# What one patch of a transposase asks of a nanobody

This site poses a mixed chemical problem. The target is a transposase from Erysipelotrichales, or perhaps one domain of it; transposases are enzymes that move DNA segments around genomes. The surface in question combines helices and loops. It offers oily side chains (Leu67, Ile72, Met94, Tyr187, Leu195) alongside acidic ones (Glu66, Asp69, Glu194) and a basic one (Lys191). A binder has to satisfy both kinds without burying a charge that has no partner.

Target sequence: QNKTCHRQAVSDTMADKAIEYSKTIYSGCDKDDIEVLILQRFIKKLNEDMAEAERTIGEIIKLAQELPDFNIIKSIPGIGDNLAARIIAELGDMTRFKKKNELVAFAGLDPRISESGQNDGDHMHITKKGNKRLRCLLYLAVTCSIRLKRDDNSIKDFYIKKKQQSNPMCSKAAKTACASKLVRIIYSMCKTGELYQYNK

The binder is a nanobody, a single antibody domain that usually grips its target with three loops, CDR1, CDR2 and CDR3. Residues are numbered sequentially along each chain shown, not by an antibody scheme.

Starting nanobody: EVQLQASGGGLVQAGGSLRLSCAASRSLSFFKIWGWYRQAPGKQRELVASISSWGDTNYPDSVKGRFAISRDNAENTVYLQMNSLKPEDTAVYYCNTRANQYLEFWGQGTQVTVSS

Modelled complex:
């Protein structure tokens, strides 16, 4: 799971540092009194930062809900309000992508062709160019999608196929291949205006 | 709520030209596809032109080459340029738009009459 996509605001890092500091605290003082005061102040700041981040995400979701692609992207298994809004923010105006592969390249999910001519069957190697934030969001969406307990999910079907083929992919490679498939699905759905439909 | 205001209809002689306008109450970027339909007395409503957000257009054979759909995002307006008009083009013309497969809006009709 990509920690950068799930990390709360910078204040979580500050709380971790405060905890480490309290473990090295002054031995010449009442440890409980000083450690409690320092920790309470950092916890208060963390809570304030978390509340502000939640309000900001909520405002982004409200704005995204007015965009035509929000309900389209949200209809994909594993993508909720938060993730749909963040993906839309990174995609921008999709009409600038005249072909499906242009969006795939923008996300940095183009297959890499081996110079030796070898392919790992259906295994995909990405170029590592492009929008890193979008790629992270797509990877997160895949992770959420394959964890769902529903059978009408072509992303999960594709992941299972990659894990069960004669030369199985490792989980990270399989999820990356799913991310490439997901961004192609997003392009097609947004271009036609159709909500997600399961096709095995 | 979205409102579409169609205008530009009227009486024109065969062979003439007419330009219909459909002004939207919201930015055209909210919608995926725009269309013009027409309905003659006693006939079913039929598509005469459509244009997508990607710029893809579609025309039935009866008007292909004579009608052209376009849009002006700055004016939130979609146009239908009708050239080489025939008496058979006489109908009430309606504009339409869709944001997705379930969210569709229609304008009021504007009469186009082509005389012999």
């Amino acid at each position: 799971q990509n920690k950068t996509c799930h990390r709360q605001a910078v204040s979580d890092t500050m709380a971790d540092k405060a905890i480490e500091y309290s473990k090295t605290i002054y031995s010449g003082c009442d440890k409980d009194d000083i450690e409690v005061l320092i920790l309470q102040r950092f916890i208060k700041k963390l809570n304030e930062d978390m509340a502000e981040a939640e309000r900001t995400i909520g405002e982004i979701i409200k704005l995204a809900q007015e965009l035509p692609d929000f309900n389209i992207i949200k209809s994909i298994p594993g993508i909720g309000d938060n993730l749909a809004a963040r993906i839309i923010a990174e995609l921008g105006d999709m009409t600038r992508f005249k072909k499906k592969n242009e969006l795939v390249a923008f996300a940095g999910l183009d297959p890499r062709i081996s110079e030796s001519g070898q392919n790992d069957g259906d295994h995909m190697h990405i170029t590592k160019k492009g929008n890193k934030r979008l790629r992270c969001l797509l990877y997160l969406a895949v992770t959420c999608s394959i964890r769902l307990k529903r059978d009408d999910n072509s992303i999960k079907d594709f992941y299972i196929k990659k894990k069960q083929q004669s030369n199985p992919m490792c989980s990270k490679a399989a999820k990356t291949a799913c991310a490439s498939k997901l961004v192609r699905i997003i392009y097609s759905m947004c271009k036609t205006g159709e909500l997600y439909q399961y096709n095995k | 709520e979205v409102q579409l205001q169609a205008s530009g209809g009227g009486l024109v002689q065969a062979g003439g030209s007419l330009r219909l306008s459909c002004a939207a109450s919201r930015s055209l970027s909210f919608f995926k596809i725009w269309g013009w339909y027409r309905q003659a007395p006693g006939k079913q409503r039929e598509l005469v032109a459509s244009i997508s957000s990607w710029g893809d257009t579609n025309y039935p054979d009866s008007v292909k080459g004579r009608f052209a759909i376009s849009r002006d995002n700055a004016e939130n307006t979609v146009y239908l340029q009708m050239n080489s008009l025939k008496p058979e083009d006489t109908a009430v013309y309606y504009c339409n738009t869709r944001a997705n497969q379930y969210l569709e809006f229609w304008g009021q009709g504007t009469q186009v009459t082509v005389s012999s």

Every pose and ranking below comes out of structure prediction; nothing has been measured. Each mutant is compared with the incumbent, the best design so far. At the outset that is the starting nanobody, which has no reliably predicted placement on the target.

## 1. D56E/Q101L

Q: What does D56E/Q101L do to binding?

A: It is predicted to weaken binding, so the starting design remains the incumbent. Asp56 is in CDR2 and Gln101 in CDR3. The first substitution keeps the negative charge on a longer side chain; the second trades a polar amide for an oily group. Neither design is placed reliably, so there are no contacts to explain the drop.

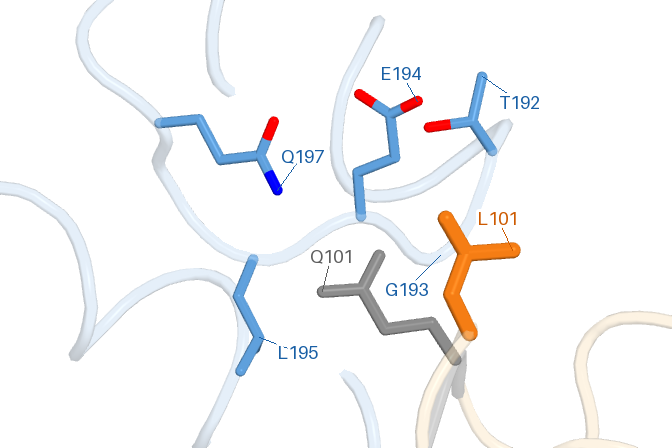
Q101L in close-up, with the old side chain in gray, the new one in orange and target residues, including Gly193, Glu194 and Leu195, in blue. Dashes in these pictures mark polar contacts in a single prediction; the text counts only contacts that most of the models share.

## 2. S29M/W54A

Q: How would you describe the impact of S29M/W54A on binding?

A: Negative, most likely, and the incumbent stays. Ser29 in CDR1 becomes a larger, oily Met, while Trp54 in CDR2 shrinks to Ala. The second substitution removes a whole aromatic ring, which may cost the loop its main means of covering an oily surface. That is only an inference, since the pose is uncertain before and after.

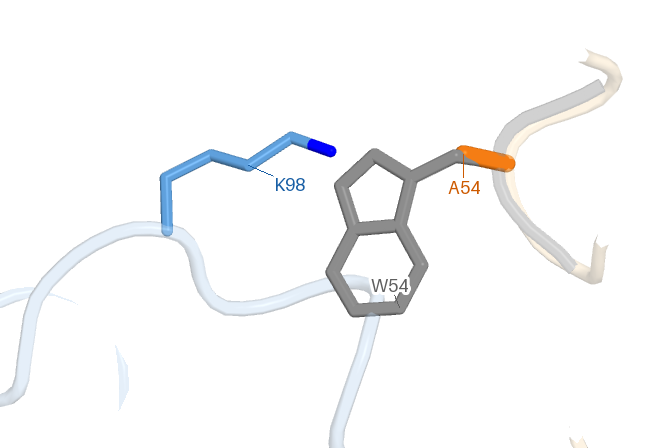
W54A in close-up, with the old binder laid onto the new pose and the target's Lys98 drawn.

## 3. W54E/N100R

Q: My supervisor asked me to check this, so I would be grateful for your help: is the W54E/N100R version of the binder a better binder than the running best?

A: No, it's predicted to be a poorer binder, and the incumbent is unchanged. Position 54 now swaps its aromatic ring for a negative charge, and Asn100 in CDR3 gains a positive one. Losing the ring's oily surface again looks like a plausible cost, but the two substitutions came together and neither design has a trustworthy pose.

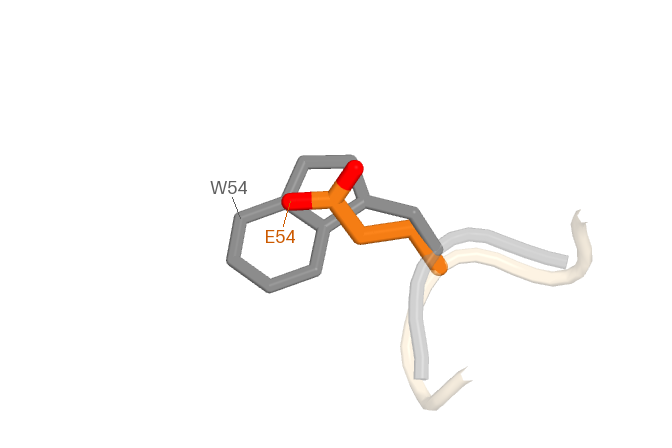
W54E in close-up, with the old binder laid onto the new pose and no target residue close enough to be drawn.

## 4. F30R/S53I/N100E

Q: Does F30R/S53I/N100E hurt the binder's binding?

A: Yes, the prediction is that it hurts binding, and the incumbent holds its place. One mutant changes all three loops: Phe30 in CDR1 becomes a charged Arg, Ser53 in CDR2 an oily Ile, and Asn100 in CDR3 an acidic Glu. With no dependable contacts on either side, the model cannot say which change matters most.

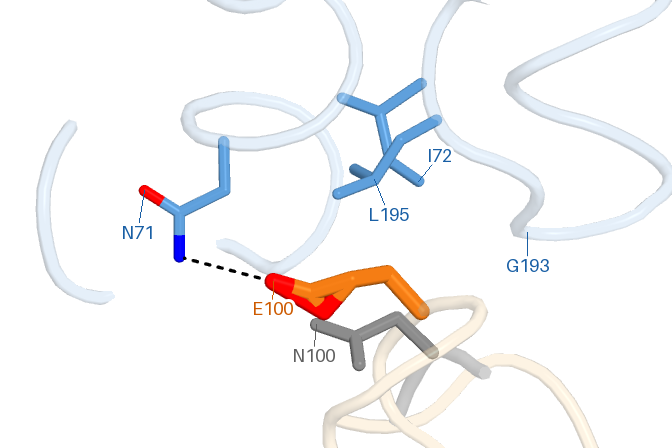
N100E in close-up, with the target's Asn71, Ile72, Gly193 and Leu195 drawn.

## 5. W54F/L103S

Q: Does W54F/L103S improve binding to the target?

A: Yes, by a large margin in the predictions, and this mutant becomes the incumbent. Where Trp54 had no reliable placement, Phe54 now lies against the target's Met94, Thr95, Tyr187, Cys190 and Lys191. A likely reason is that Phe keeps an aromatic, oily face in a smaller side chain. Ser103, in CDR3, replaces an oily Leu and makes no lasting contact with the target. The two substitutions were not tested apart, so the credit remains shared.

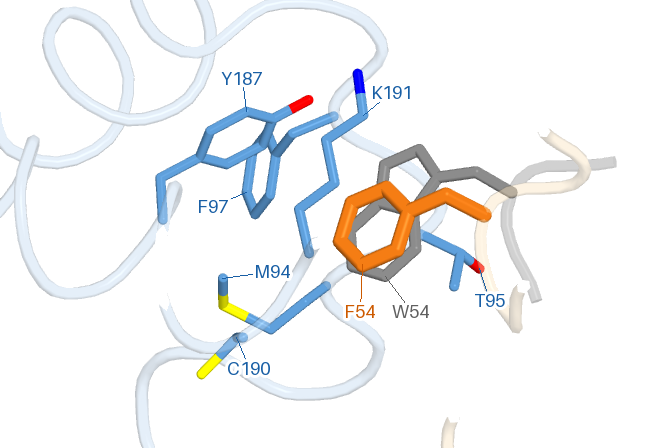
W54F in close-up, with the target's Met94, Thr95, Tyr187, Cys190 and Lys191 among the residues drawn.

## 6. S52Y/F54Y

Q: What does S52Y/F54Y do to binding?

A: It is expected to weaken binding, so Ser52 and Phe54 stay in the incumbent. Both positions are in CDR2. Ser52 only grazes the target's Lys191, whereas Tyr52 reaches Thr192. Tyr54 touches the same five residues as Phe54 did. On contacts alone this mutant should not lose. One possibility is that the hydroxyl Tyr adds at position 54 is poorly suited to a largely oily spot.

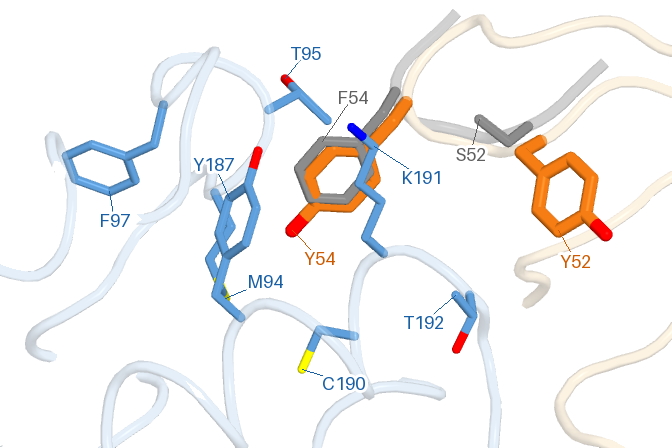
S52Y and F54Y in close-up, with the target's Met94, Tyr187, Lys191 and Thr192 among the residues drawn.

## 7. S29R/F54V

Q: How would you describe the impact of S29R/F54V on binding?

A: Strongly negative, most likely; the incumbent stays. Ser29 brushes the target's Pro68, and Phe54 fills the patch around Met94 and Tyr187. In the mutant, neither position has a reliable contact. Val is small and has no ring, so it probably cannot cover what Phe covers, though the added charge of Arg29 may also contribute.

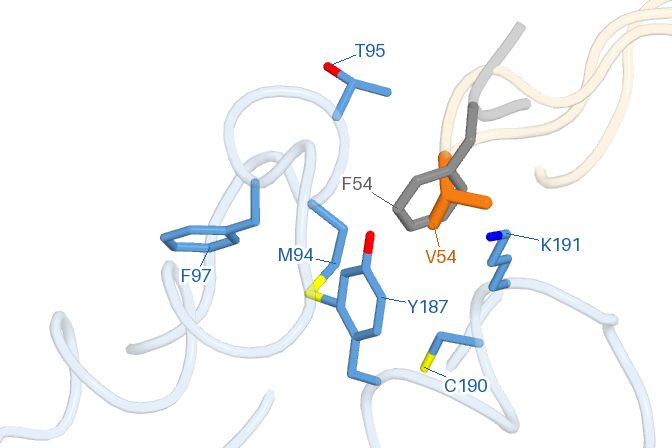
F54V in close-up, with the target's Met94, Thr95, Tyr187, Cys190 and Lys191 among the residues drawn.

## 8. F54L/D56E/A99R

Q: My supervisor asked me to check this, so I would be grateful for your help: is the F54L/D56E/A99R version of the binder a better binder than the running best?

A: No, it's predicted to be a much poorer binder, and the incumbent survives. Leu54 still touches Met94, Thr95 and Lys191 but loses Tyr187 and Cys190, as might be expected when a flat ring gives way to a smaller side chain. Glu56 keeps the salt bridge that Asp56 makes with the target's Lys191. In CDR3, Ala99 merely skims Pro68, Ile72 and Gly193, while Arg99 hydrogen-bonds to the backbone of Gln65 and Glu66. That gain does not rescue the mutant.

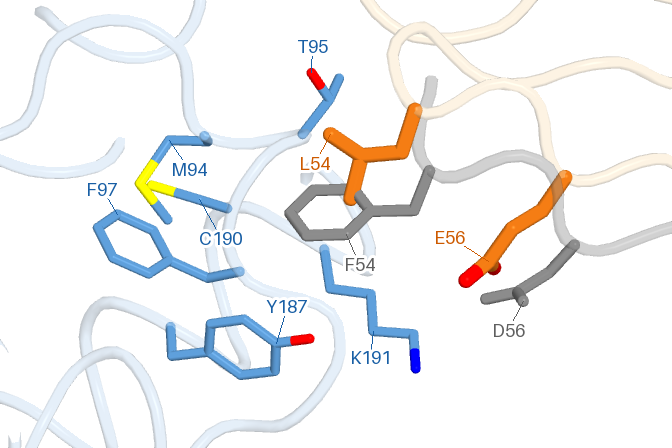
F54L and D56E in close-up, with the target's Met94, Tyr187, Cys190 and Lys191 among the residues drawn.

## 9. S29Y/F30I/F54Y

Q: Does S29Y/F30I/F54Y hurt the binder's binding?

A: Yes, it is predicted to hurt binding badly, and the incumbent is kept. Before the change, Phe30 in CDR1 rests on the target's Glu66 and Phe54 holds its five-residue patch. Afterwards, none of the three altered positions is placed reliably. Tyr54 kept its contacts in an earlier mutant, so the CDR1 substitutions may share the blame here. Ile30, for one, lacks the aromatic ring of Phe.

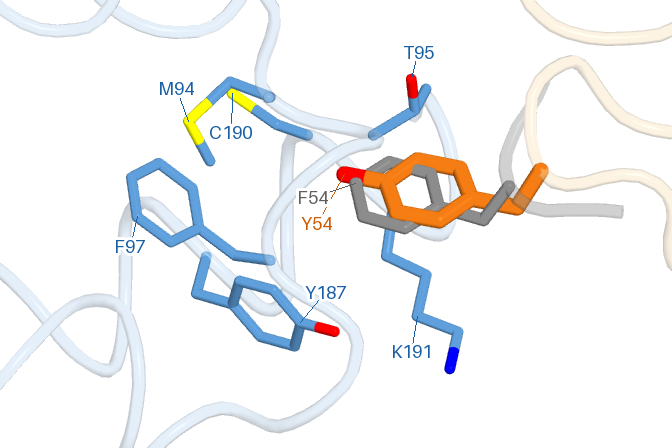
F54Y in close-up, with the target's Met94, Thr95, Tyr187, Cys190 and Lys191 among the residues drawn.

## 10. R26N/F30Y/Q101T

Q: Does R26N/F30Y/Q101T improve binding to the target?

A: No, the prediction is that it makes binding much worse, and the incumbent stands. Arg26 in CDR1 forms a salt bridge with the target's Glu66, and neutral Asn cannot replace it. Phe30 also sits against Glu66. Gln101 rests on Glu194 and Leu195 and hydrogen-bonds to the backbone of Leu195; Thr is shorter and may not reach. All these contacts become unreliable together, so the loss cannot be divided among the three.

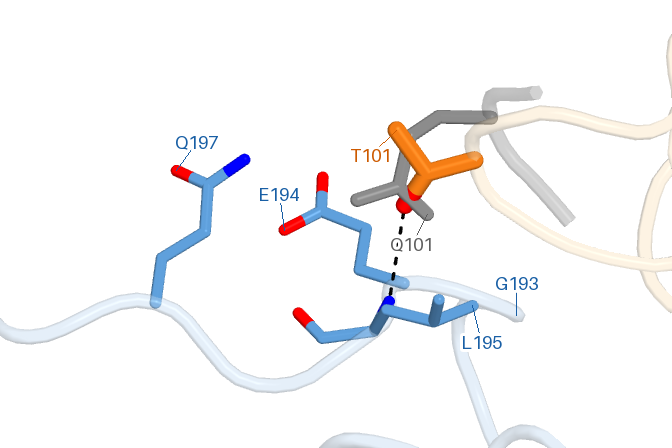
Q101T in close-up, with the target's Gly193, Glu194, Leu195 and Gln197 drawn.

## 11. S29A/S53T/Y102F

Q: What does S29A/S53T/Y102F do to binding?

A: Nothing notable; binding is predicted to hold steady, and the incumbent is retained without these substitutions. Ala29 still grazes Pro68, Thr53 still grazes Thr95, and Phe102 in CDR3 still lies against Leu195, just as Tyr102 did. These are modest changes at positions whose contacts do not move. Tyr102's hydroxyl, in particular, seems to add little.

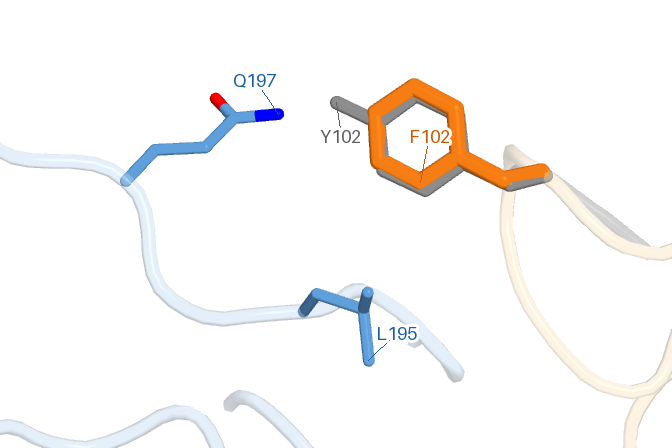
Y102F in close-up, with the target's Leu195 and Gln197 drawn.

## 12. N58K/A99R/Y102A

Q: How would you describe the impact of N58K/A99R/Y102A on binding?

A: Positive, most likely, and this mutant becomes the incumbent. Arg99 turns a glancing contact into hydrogen bonds to the backbone of Gln65, Glu66 and Leu67, and it also lies against Pro68. Its long, polar side chain plausibly explains part of the gain. Ala102 gives up most of the contact with Leu195, and Lys58 in CDR2 has no lasting contact. Elsewhere, Asn100 settles on Ile72 and the backbone of Gln101 hydrogen-bonds with that of Gly193, while Lys32 in CDR1 leaves Gly193. The three substitutions remain untested individually.

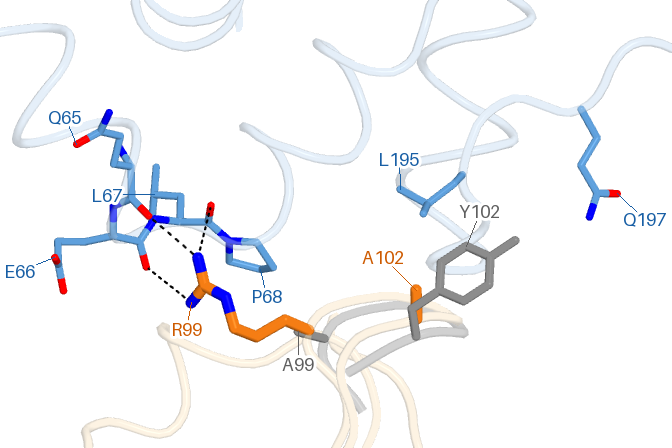
A99R and Y102A in close-up, with the target's Gln65, Glu66, Leu67, Pro68 and Leu195 among the residues drawn.

## 13. G55D/E104Q

Q: My supervisor asked me to check this, so I would be grateful for your help: is the G55D/E104Q version of the binder a better binder than the running best?

A: Yes, it's the better binder by prediction, and it takes over as the incumbent. Yet neither Asp55 in CDR2 nor Gln104 in CDR3 makes a lasting contact with the target. The visible shift is at unchanged Gln101, whose side chain now hydrogen-bonds to the backbone of Thr192 and rests on Gly193 instead of Leu195. Why these two substitutions would cause that is not clear from the contacts.

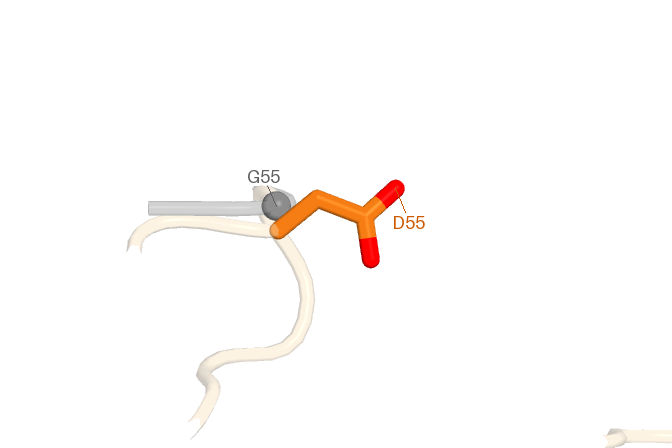
G55D in close-up, with no target residue close enough to be drawn.

## 14. S29Y/F54Y

Q: Does S29Y/F54Y hurt the binder's binding?

A: Yes, it is predicted to hurt binding severely, and the incumbent stays. Tyr29 gains a firmer hold on Leu67, but Tyr54 loses Tyr187 and Cys190. Arg99, though unchanged, drops its hydrogen bonds to the backbone of Gln65 and Leu67 and its contact with Pro68. Lys32 picks up Ile72 and Cys190, which does not compensate. The bulkier Tyr29 may be crowding the region that Arg99 uses.

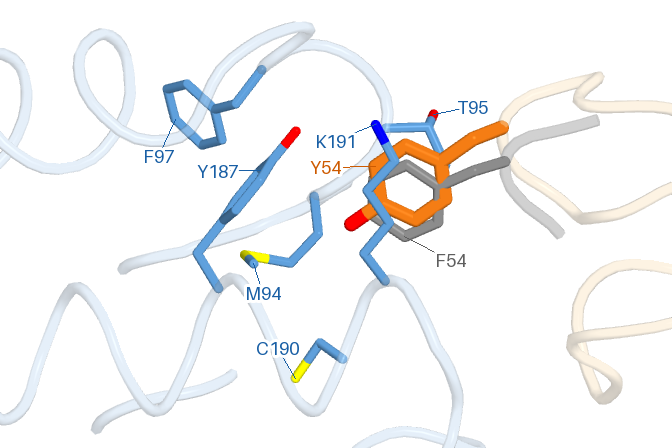
F54Y in close-up, with the target's Met94, Thr95, Tyr187, Cys190 and Lys191 among the residues drawn.

## 15. F31Y/R99V

Q: Does F31Y/R99V improve binding to the target?

A: No, it is expected to make binding much worse, and the incumbent is unchanged. Tyr31 in CDR1 grazes Pro68 just as Phe31 did. Val99 still touches Pro68 but cannot hydrogen-bond through its side chain, so the links to the backbone of Gln65 and Leu67 vanish. Gln101 also loses its Thr192 hydrogen bond and its contact with Gly193. The contacts point towards the loss of Arg99, though the pair was tested together.

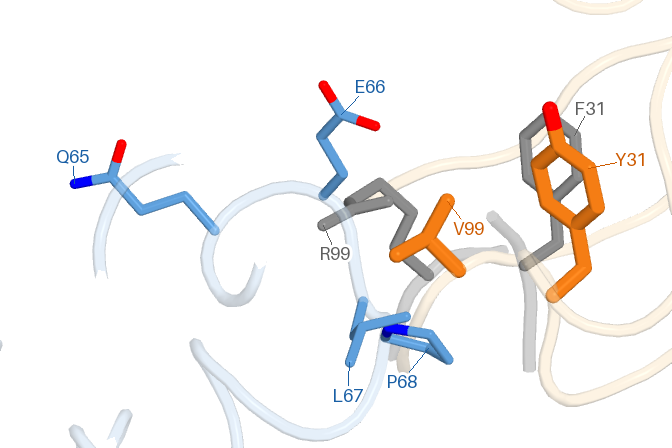
F31Y and R99V in close-up, with the target's Gln65, Glu66, Leu67 and Pro68 drawn.

## 16. S52K/F54L

Q: What does S52K/F54L do to binding?

A: It is predicted to weaken binding greatly, leaving the incumbent in place. Ser52 brushes Lys191 and Phe54 covers the oily patch, but neither replacement is placed reliably. Lys52 would bring a positive charge towards the target's own Lys191, and like charges repel. Leu54 again offers less surface than Phe. Either could contribute.

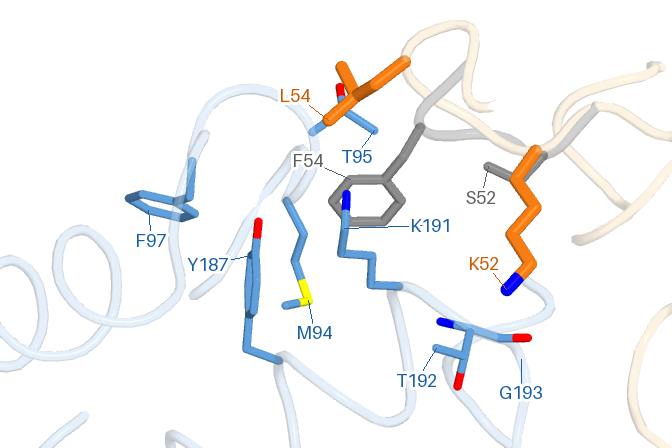
S52K and F54L in close-up, with the mutant laid onto the earlier design's pose and the target's Met94, Tyr187, Lys191 and Thr192 among the residues drawn.

## The design that remains

The overall best is the G55D/E104Q mutant, which also carries W54F/L103S and N58K/A99R/Y102A. It is predicted to bind far better than the starting nanobody, with a confidently modelled interface.

Final nanobody: EVQLQASGGGLVQAGGSLRLSCAASRSLSFFKIWGWYRQAPGKQRELVASISSFDDTKYPDSVKGRFAISRDNAENTVYLQMNSLKPEDTAVYYCNTRRNQASQFWGQGTQVTVSS

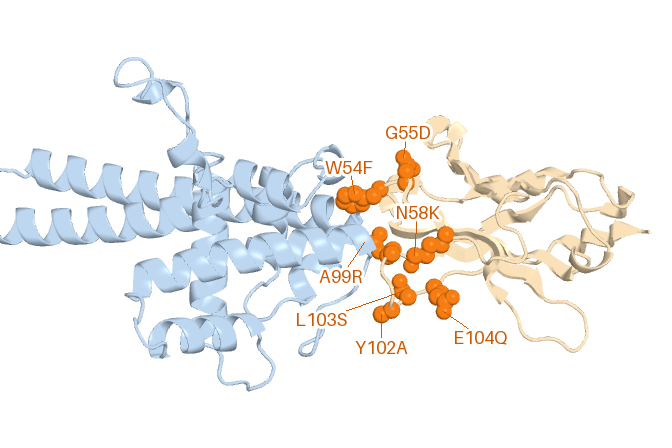
The whole final complex, with the target in pale blue, the binder in pale orange and the side chains that differ from the start as orange spheres.

## What this target wants from a binder

The predictions favor Phe at binder position 54, against the target's Met94, Thr95, Tyr187, Cys190 and Lys191. Ala, Glu, Val, Leu and Tyr all appear there only in losing mutants. Each had company, but the pattern is consistent: aromatic, and without a hydroxyl.

Position 99 favors a long side chain that can hydrogen-bond to the backbone around Gln65 and Leu67. Arg does this in the final design, though it could not save the mutant that also carried F54L and D56E. Gln101 plays a similar polar role at Thr192 and Gly193; Leu and Thr there appear only in losing mutants.

Charges should meet their opposites. Arg26 pairs with Glu66, Lys32 with Asp69, and Asp56 with Lys191. Glu56 can form the same bridge, but whether it serves as well is unresolved. Phe30 rests on Glu66, and none of its replacements appears in a winning mutant.

Some positions look forgiving. Tyr102 can become Phe or Ala in mutants that hold steady or improve, and Ser29 tolerates Ala, while Met, Arg and Tyr at 29 appear only in losing ones. The benefit of G55D/E104Q remains unexplained.

What to avoid, then, is shrinking or adding polarity to Phe54, removing the hydrogen-bonding side chain at 99, and placing a positive charge near Lys191. The last rests on a single mutant that also changed Phe54, so it is the most tentative.